# Substitutions in a minibinder against an EthD domain-containing protein

This site poses the problem of covering nonpolar side chains while accommodating the charged ones beside them. On the target, an EthD domain-containing protein from Sphingomonadaceae, a helix presents leucine and phenylalanine near a run of glutamates, and strands add tryptophan, isoleucine and methionine.

Target sequence: MIKIIWLLKRKPGMSKEAFREHYENSHVVLAHKYVGHLLEGYHRNYPIEGWLAPSSKREDGVVEPFEYDYDCITEMRIKDEEAAEEMLRIFNDPVIGKIFVDDEHRFLDRKLVVMLKCDEVNTGTGTGHMAPPKEQLATQSPVLAR

Starting minibinder, 77 residues: GKLTAENDAAENPAALFALLLVLESMEPVPTKEKDPNYPAVQSFRKSGKKQDITAVVKYDKDGKIAKFKVIFEDKKQ

This is the structural model for those sequences.
Amino acid sequence: MIKIIWLLKRKPGMSKEAFREHYENSHVVLAHKYVGHLLEGYHRNYPIEGWLAPSSKREDGVVEPFEYDYDCITEMRIKDEEAAEEMLRIFNDPVIGKIFVDDEHRFLDRKLVVMLKCDEVNTGTGTGHMAPPKEQLATQSPVLAR
Amino acid sequence: GKLTAENDAAENPAALFALLLVLESMEPVPTKEKDPNYPAVQSFRKSGKKQDITAVVKYDKDGKIAKFKVIFEDKKQ
């Protein structure tokens, strides 16, 4: 299995809601159609809340702002090397390649797209074990106190 | 006879990223192709399960992939 993380930013002038709507209703549908059979996992993570760690301190106690964000962190699990070779063949098809390029122009800031090939380490399987409780995150807003 | 298309890396990021994944397991081979507009042209080859894969990659002055084409050829029995 080959693990890929995509860091995506919406195109300039697009709302987060429109970006998510387009990704889920157009780009994900295209990806599922043409390469879905090559994947073991395809997950979109839309950040809803985030906090800068308070460990960074200045003399005045102000934490440095986070200057860059992503609108979606997409996880992709490609089955194996043969699947990656088939993805290469599919995206090099001039018709299919153009379909993806045209759709990317509708919702992505294409100059900010990042792909990370990862060595995924997993310590277990099970529901809820790998995710923190949402209510604990929602009650902590130290950065927002300013 | 297989489909051959040259891509601009800036125009087709999905194809570029798929190339980067596969290129890590490809072997460099002698290239016969030269292009005076690009400081380097390299050829890579891999024997896949059903197809042989050849990539011809053109690099810009900064050493980044600018253009590439990928050739898939069926193996004979």

At the start, the binder's helix lay against target Leu88 and Phe91 and reached the target's strands at Ile4, Trp6 and Met115. The binder's strands met the target helix from Glu81 to Asn92. Every structure and outcome here was computed, and none was measured. Each round began from the current lead, the best design up to that point, and was compared with it.

## Round 1: A15Q

Ala15 in the binder's helix, which rested on target Phe91, became glutamine. The variant scored below the starting design and was dropped. Gln15 still touched Phe91, but binder Asn12 lost target Val101, suggesting that the longer side chain disturbed the neighbouring loop.

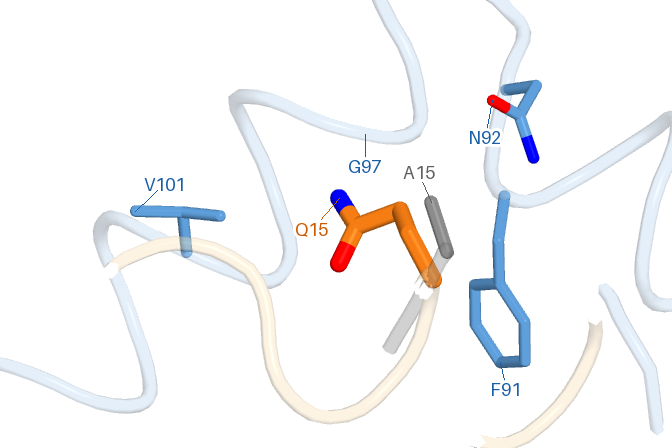
A15Q, with the old side chain in gray, the new one in orange, and target Phe91, Asn92, Gly97 and Val101 in blue. Only one of the repeated predictions is pictured each time, with dashes for its possible hydrogen bonds; only those that persist from model to model count as bonds in the text.

## Round 2: K49I

Isoleucine replaced Lys49, a binder loop residue lying against target Glu82. Predicted binding was about the same, so lysine stayed. Ile49 kept that contact and made a backbone hydrogen bond to target Glu85, while binder Lys46 stopped packing against Glu85. These changes may have offset each other.

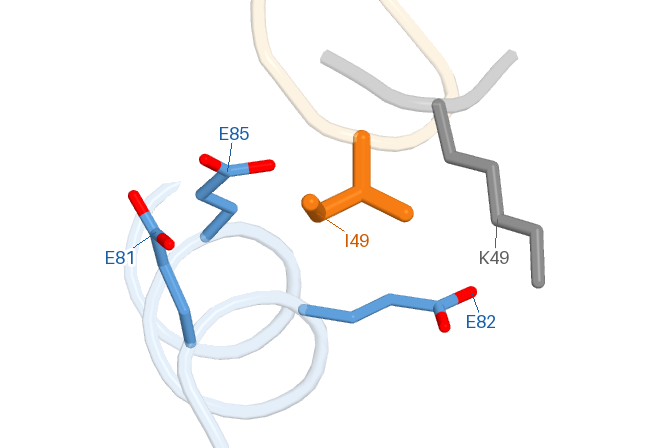
K49I beside target Glu81, Glu82 and Glu85.

## Round 3: V22G and E24M

In the binder's helix, Val22 became glycine and Glu24 became methionine. The valine had covered target Ala84, Glu85 and Leu88, and the glutamate had formed a salt bridge with target Lys117. The pair scored far below the current lead and was discarded. The binder could no longer be placed reliably. Lost packing, a more flexible helix or the missing charge pair could each have contributed.

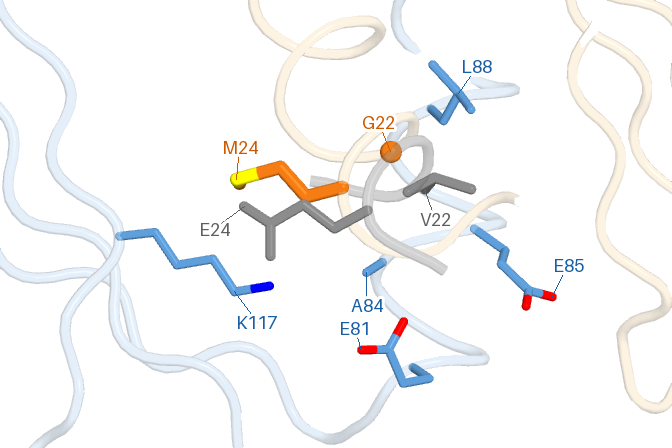
V22G and E24M with target Glu81, Ala84, Glu85, Leu88 and Lys117.

## Round 4: S25Y and I53Y

Tyrosines replaced binder Ser25, hydrogen-bonded to target Glu81, and binder Ile53, a third-strand residue touching target Glu85. The modelled interaction got much weaker, and neither was kept. Tyr25 leaned on Glu81 without the hydrogen bond, and Tyr53 reached target Glu85 and Leu88. Bulky rings may have crowded the glutamates or screened them from water, though neither substitution was tested alone.

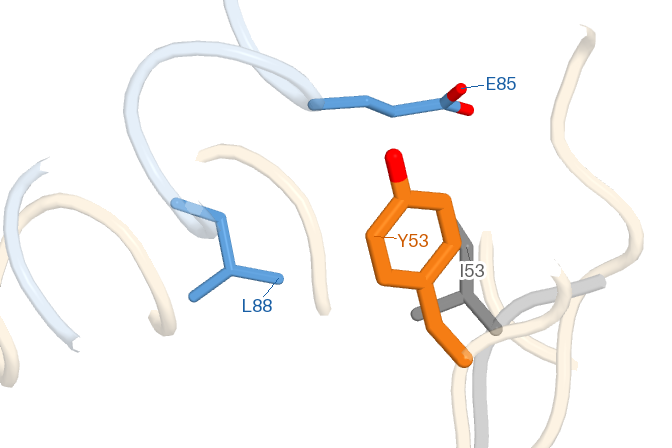
I53Y against target Glu85 and Leu88.

## Round 5: I53V

Binder Ile53, in contact with target Glu85, was shortened to valine. This scored about level with the current lead, which stood. Val53 only grazed target Glu85 and Leu88. Elsewhere, binder Ser25 lost its hydrogen bond and binder Gln51 gained one to target Arg89. Close packing at position 53 appeared dispensable.

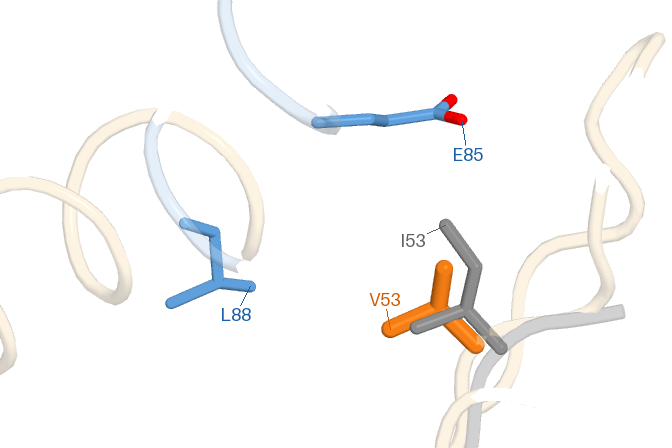
I53V near target Glu85 and Leu88.

## Round 6: V22P

Proline took the place of binder Val22 over target Ala84, Glu85 and Leu88. It was predicted to impair binding severely and was rejected. No dependable bound arrangement emerged. Proline lacks the amide hydrogen needed for helical hydrogen bonding, so it probably distorted this part of the helix.

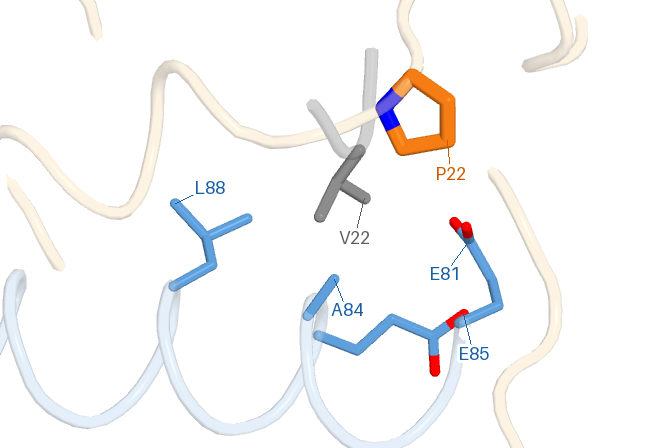
V22P laid onto the earlier design's pose, with target Glu81, Ala84, Glu85 and Leu88.

## Round 7: V70M

Val70, on the binder's fourth strand and touching target Leu88 and Asn92, became methionine. The modelled interaction got stronger, making this variant the current lead. Met70 kept both partners, binder Ala5 and Phe72 now met Asn92, and binder Gln51 hydrogen-bonded to target Arg89. A longer, flexible side chain may have let the sheet settle better against the target helix.

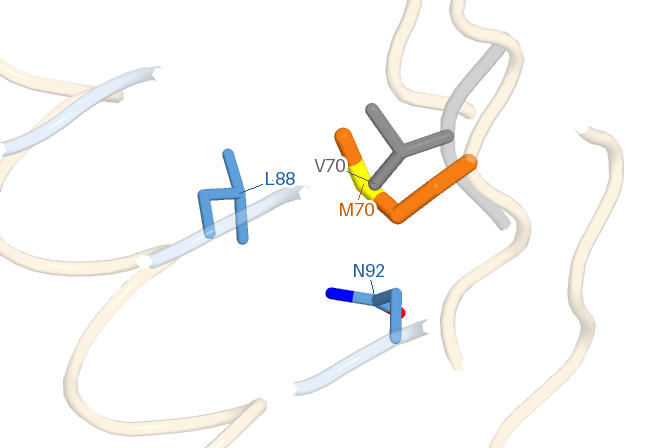
V70M facing target Leu88 and Asn92.

## Round 8: L16Y

Leu16 in the binder's helix, which had no persistent contact with the target, became tyrosine. The variant scored above the current lead and replaced it. Tyr16 made no lasting contact either, and binder Leu21 lost touch with target Lys117. The contacts did not explain the gain.

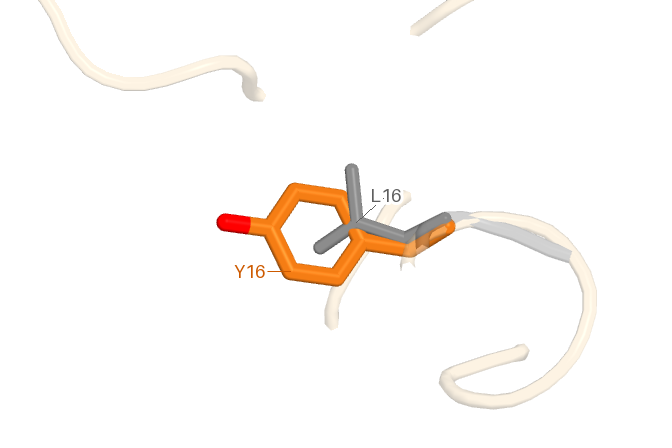
L16Y, with no target residue near enough to be drawn.

## Round 9: L21I and F72R

Binder Leu21, against target Ile4 and Met115, became isoleucine, while binder Phe72, spanning target Leu88, Arg89 and Asn92, became arginine. Together they were predicted to impair binding greatly and were dropped. Ile21 added target Ile2 and a backbone hydrogen bond to target Lys117, but Arg72 retained only Arg89. Lost aromatic packing and adjacent positive charges were plausible causes, although the substitutions were not separated.

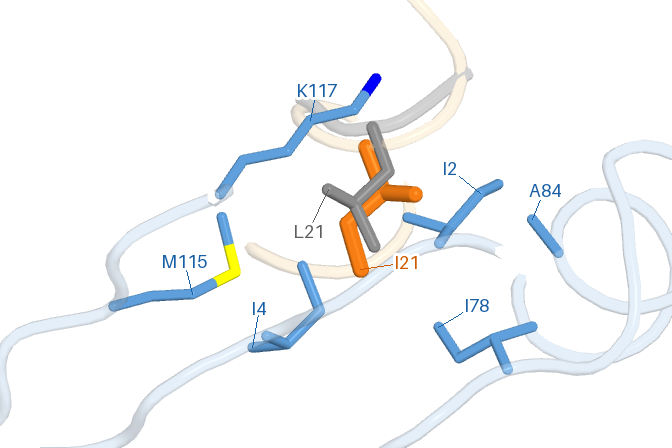
L21I among target Ile2, Ile4, Ile78, Ala84, Met115 and Lys117.

## Round 10: F17L and K46Q

Leucine replaced binder Phe17, which lay against target Trp6, Val113 and Met115, and glutamine replaced binder Lys46, a second-strand residue salt-bridged to target Glu81 and Glu85. The result scored far below the current lead and was set aside. Leu17 lost Val113, and Gln46 made only a hydrogen bond to Glu85. Either the missing ring or the missing charge could have been responsible.

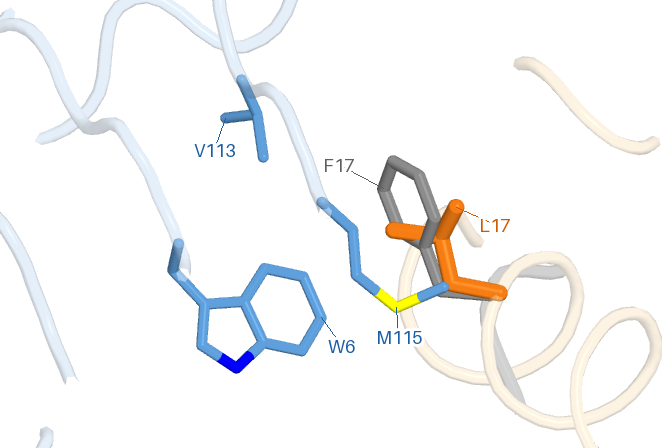
F17L with target Trp6, Val113 and Met115.

## Round 11: Q51M

Gln51 on the binder's third strand, hydrogen-bonded to target Arg89, became methionine. The modelled interaction was essentially unchanged, and glutamine stayed. Met51 lay along target Glu85 and Arg89, while binder Asp74 lost its salt bridge to Arg89. New packing may have compensated for the polar contacts.

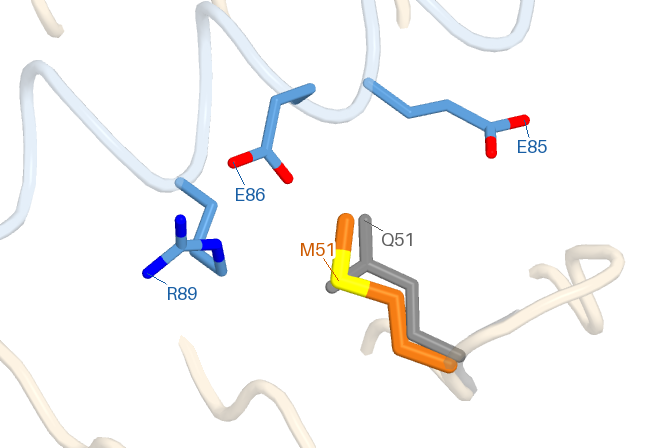
Q51M alongside target Glu85, Glu86 and Arg89.

## Round 12: N12V

Valine replaced binder loop residue Asn12, which had touched target Val101 and hydrogen-bonded to the backbone of target Phe91. Predicted binding hardly moved, so the current lead remained. Val12 merely brushed target Val101 and Arg110, but binder Pro13 gained target Glu104, perhaps making up the difference.

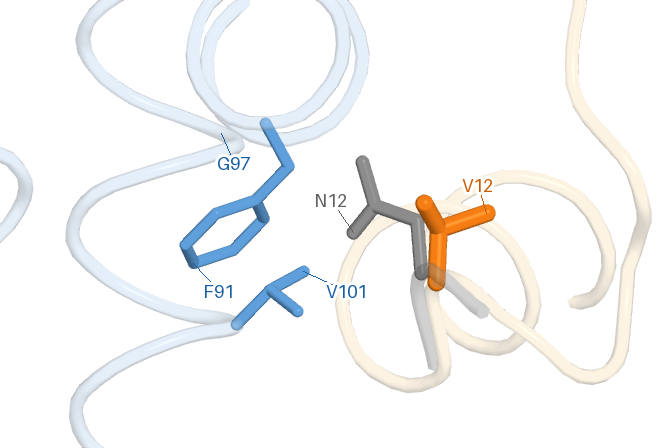
N12V near target Phe91, Gly97 and Val101.

## Round 13: A15L

Binder Ala15, on target Phe91, was enlarged to leucine. The modelled interaction got weaker, and alanine was retained. Leu15 also reached target Asn92, but binder Ala5 lost that residue and binder Asn12 lost its hydrogen bond to Phe91. Since polar glutamine had also disturbed Asn12, size seemed the likelier problem than polarity.

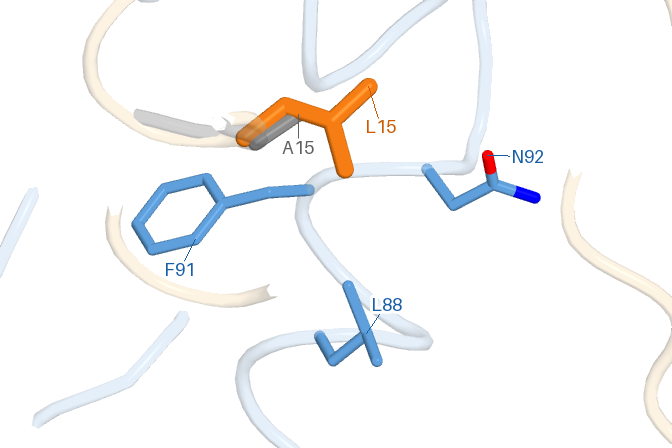
A15L beside target Leu88, Phe91 and Asn92.

## Round 14: L3I and F17I

Isoleucine replaced both binder Leu3, which skimmed the target around Arg89 and Asn92 to Pro94, and binder Phe17, seated on target Trp6, Val113 and Met115. The pair scored far below the current lead and was not kept. Ile3 stayed marginal, Ile17 traded Val113 for target Ile4, and binder Leu21 slipped off Met115. As in round 10, loss of the ring was a likely but unisolated cause.

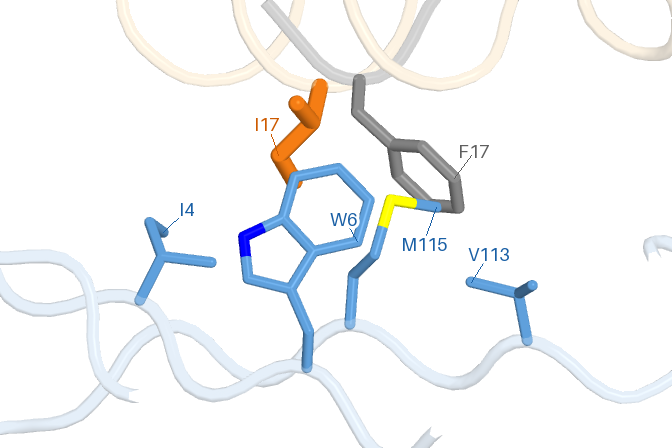
F17I among target Ile4, Trp6, Val113 and Met115.

## Round 15: M70V

Binder Met70, against target Leu88 and Asn92, was returned to valine, now with Tyr16 present. This was predicted to impair binding sharply, so methionine stayed. Val70 touched the same partners, but binder Ala5 and Phe72 lost Asn92. That mirrored round 7 and suggested that methionine supported its neighbours' contacts.

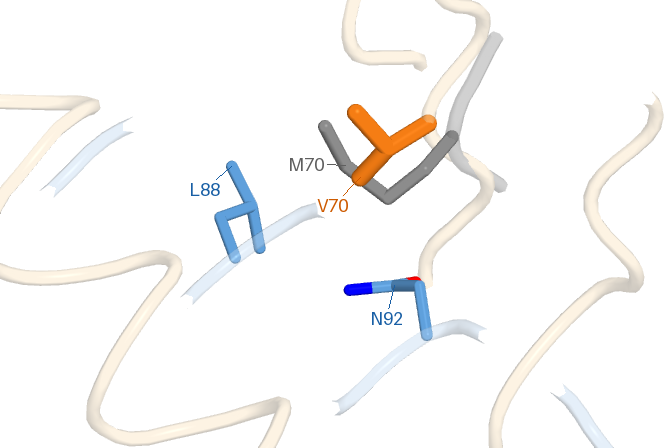
M70V opposite target Leu88 and Asn92.

## Round 16: V22R

Arginine replaced binder Val22 over target Ala84, Glu85 and Leu88. The variant scored below the current lead and was discarded. Arg22 kept Ala84 and Leu88 and formed a salt bridge with target Glu81, while binder Lys46 lost its own bridge to that glutamate. The new charge apparently competed with an existing one.

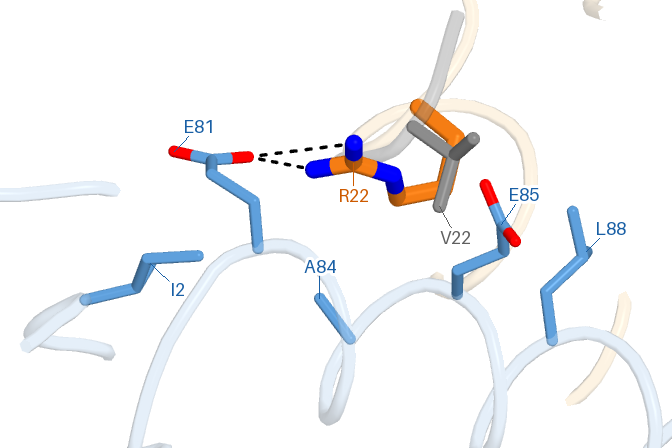
V22R with target Ile2, Glu81, Ala84, Glu85 and Leu88.

## Round 17: E11D and P13I

Binder loop residue Glu11, with a backbone hydrogen bond to target Arg110, became aspartate. Binder Pro13, touching Arg110 from the start of the helix, became isoleucine. The pair was predicted to improve binding, and both entered the current lead. Asp11 kept the hydrogen bond, Ile13 contacted target Glu104, Arg110 and Val113, and binder Leu21 regained target Lys117. Broader packing may have helped, but neither substitution could be credited alone.

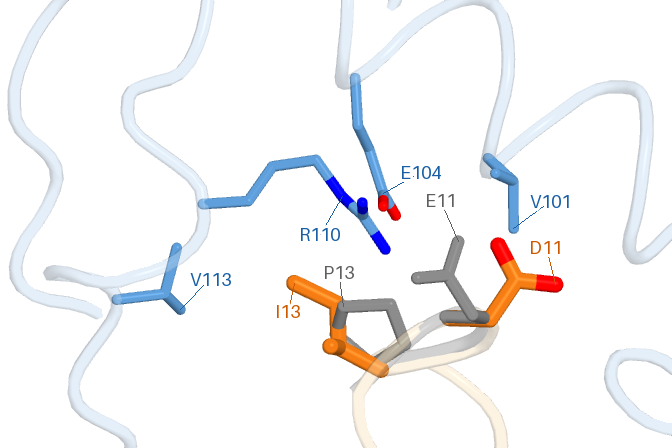
E11D and P13I near target Val101, Glu104, Arg110 and Val113.

## Round 18: A18I

Ala18 in the binder's helix, resting on target Leu88, became isoleucine. It scored about even with the current lead and was not adopted. Ile18 additionally reached target Met87 and Phe91. There seemed to be room for a larger side chain, but no clear benefit from filling it.

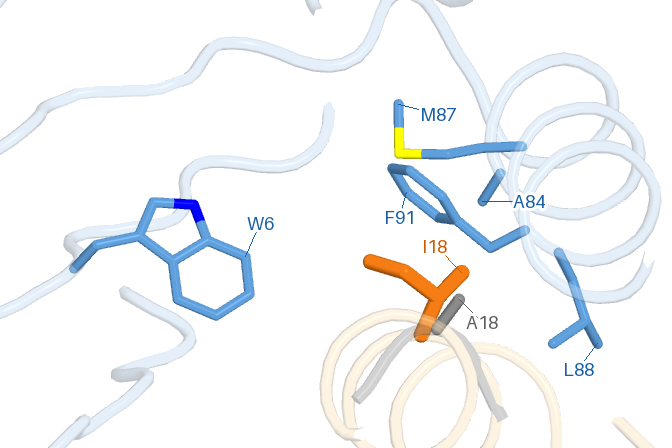
A18I among target Trp6, Ala84, Met87, Leu88 and Phe91.

## Round 19: K49R

Binder Lys49, beside target Glu82, became arginine. The modelled interaction held steady, and lysine was kept. Arg49 formed a salt bridge with Glu82. Since isoleucine had also made little difference, this loop position appeared insensitive to charge.

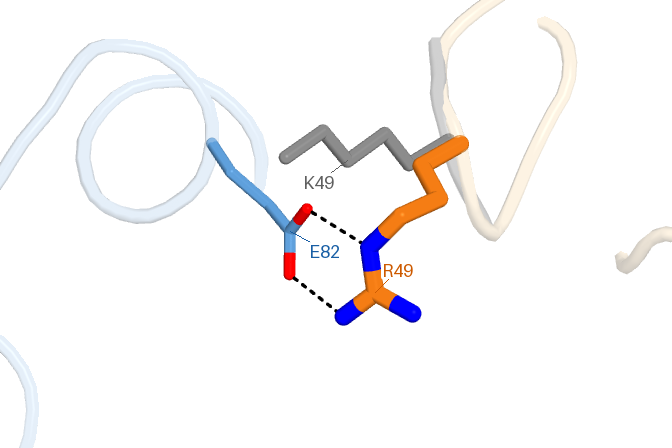
K49R next to target Glu82.

## The resulting design

The best design overall came from round 17 and carried E11D, P13I, L16Y and V70M. It scored far above the starting design, and its interface was predicted with confidence.

Final sequence: GKLTAENDAADNIAAYFALLLVLESMEPVPTKEKDPNYPAVQSFRKSGKKQDITAVVKYDKDGKIAKFKMIFEDKKQ

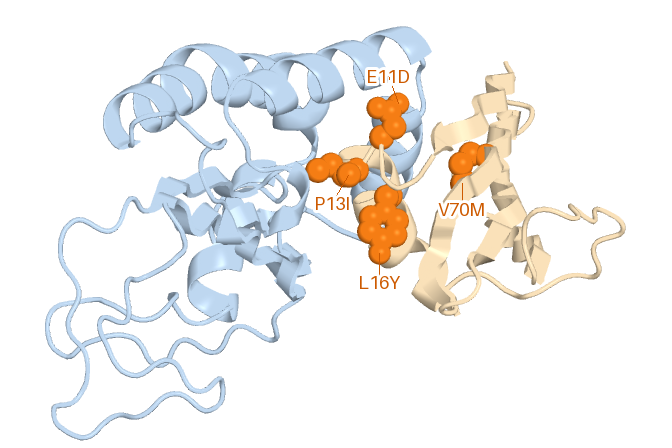
The final complex, with the target in pale blue, the binder in pale orange and side chains that differ from the start as orange spheres.

## What the predictions favored for this target

The predictions favored a nonpolar helical face, with binder Phe17 and Leu21 on the target's strands and Val22 over target Ala84 and Leu88. An aromatic ring seemed preferable at binder positions 17 and 72, although that evidence came from paired substitutions. Single substitutions supported small alanine at 15, compact valine at 22 and methionine over valine at 70. Tyr16 helped for no evident reason, and Asp11 and Ile13 helped as a pair.

Around this core, the favored design matched charges: binder Lys46 with target Glu81 and Glu85, and binder Glu24 with target Lys117, though neither was tested alone. Binder positions 12, 18, 49, 51 and 53 tolerated the changes tried, and extra contacts there did not improve predicted binding.

The predictions argued against larger side chains at binder position 15 and against proline or arginine at 22. With the less certain evidence of paired substitutions, they also disfavored glycine at 22, tyrosines at 25 and 53, and a positive charge at 72 beside target Arg89.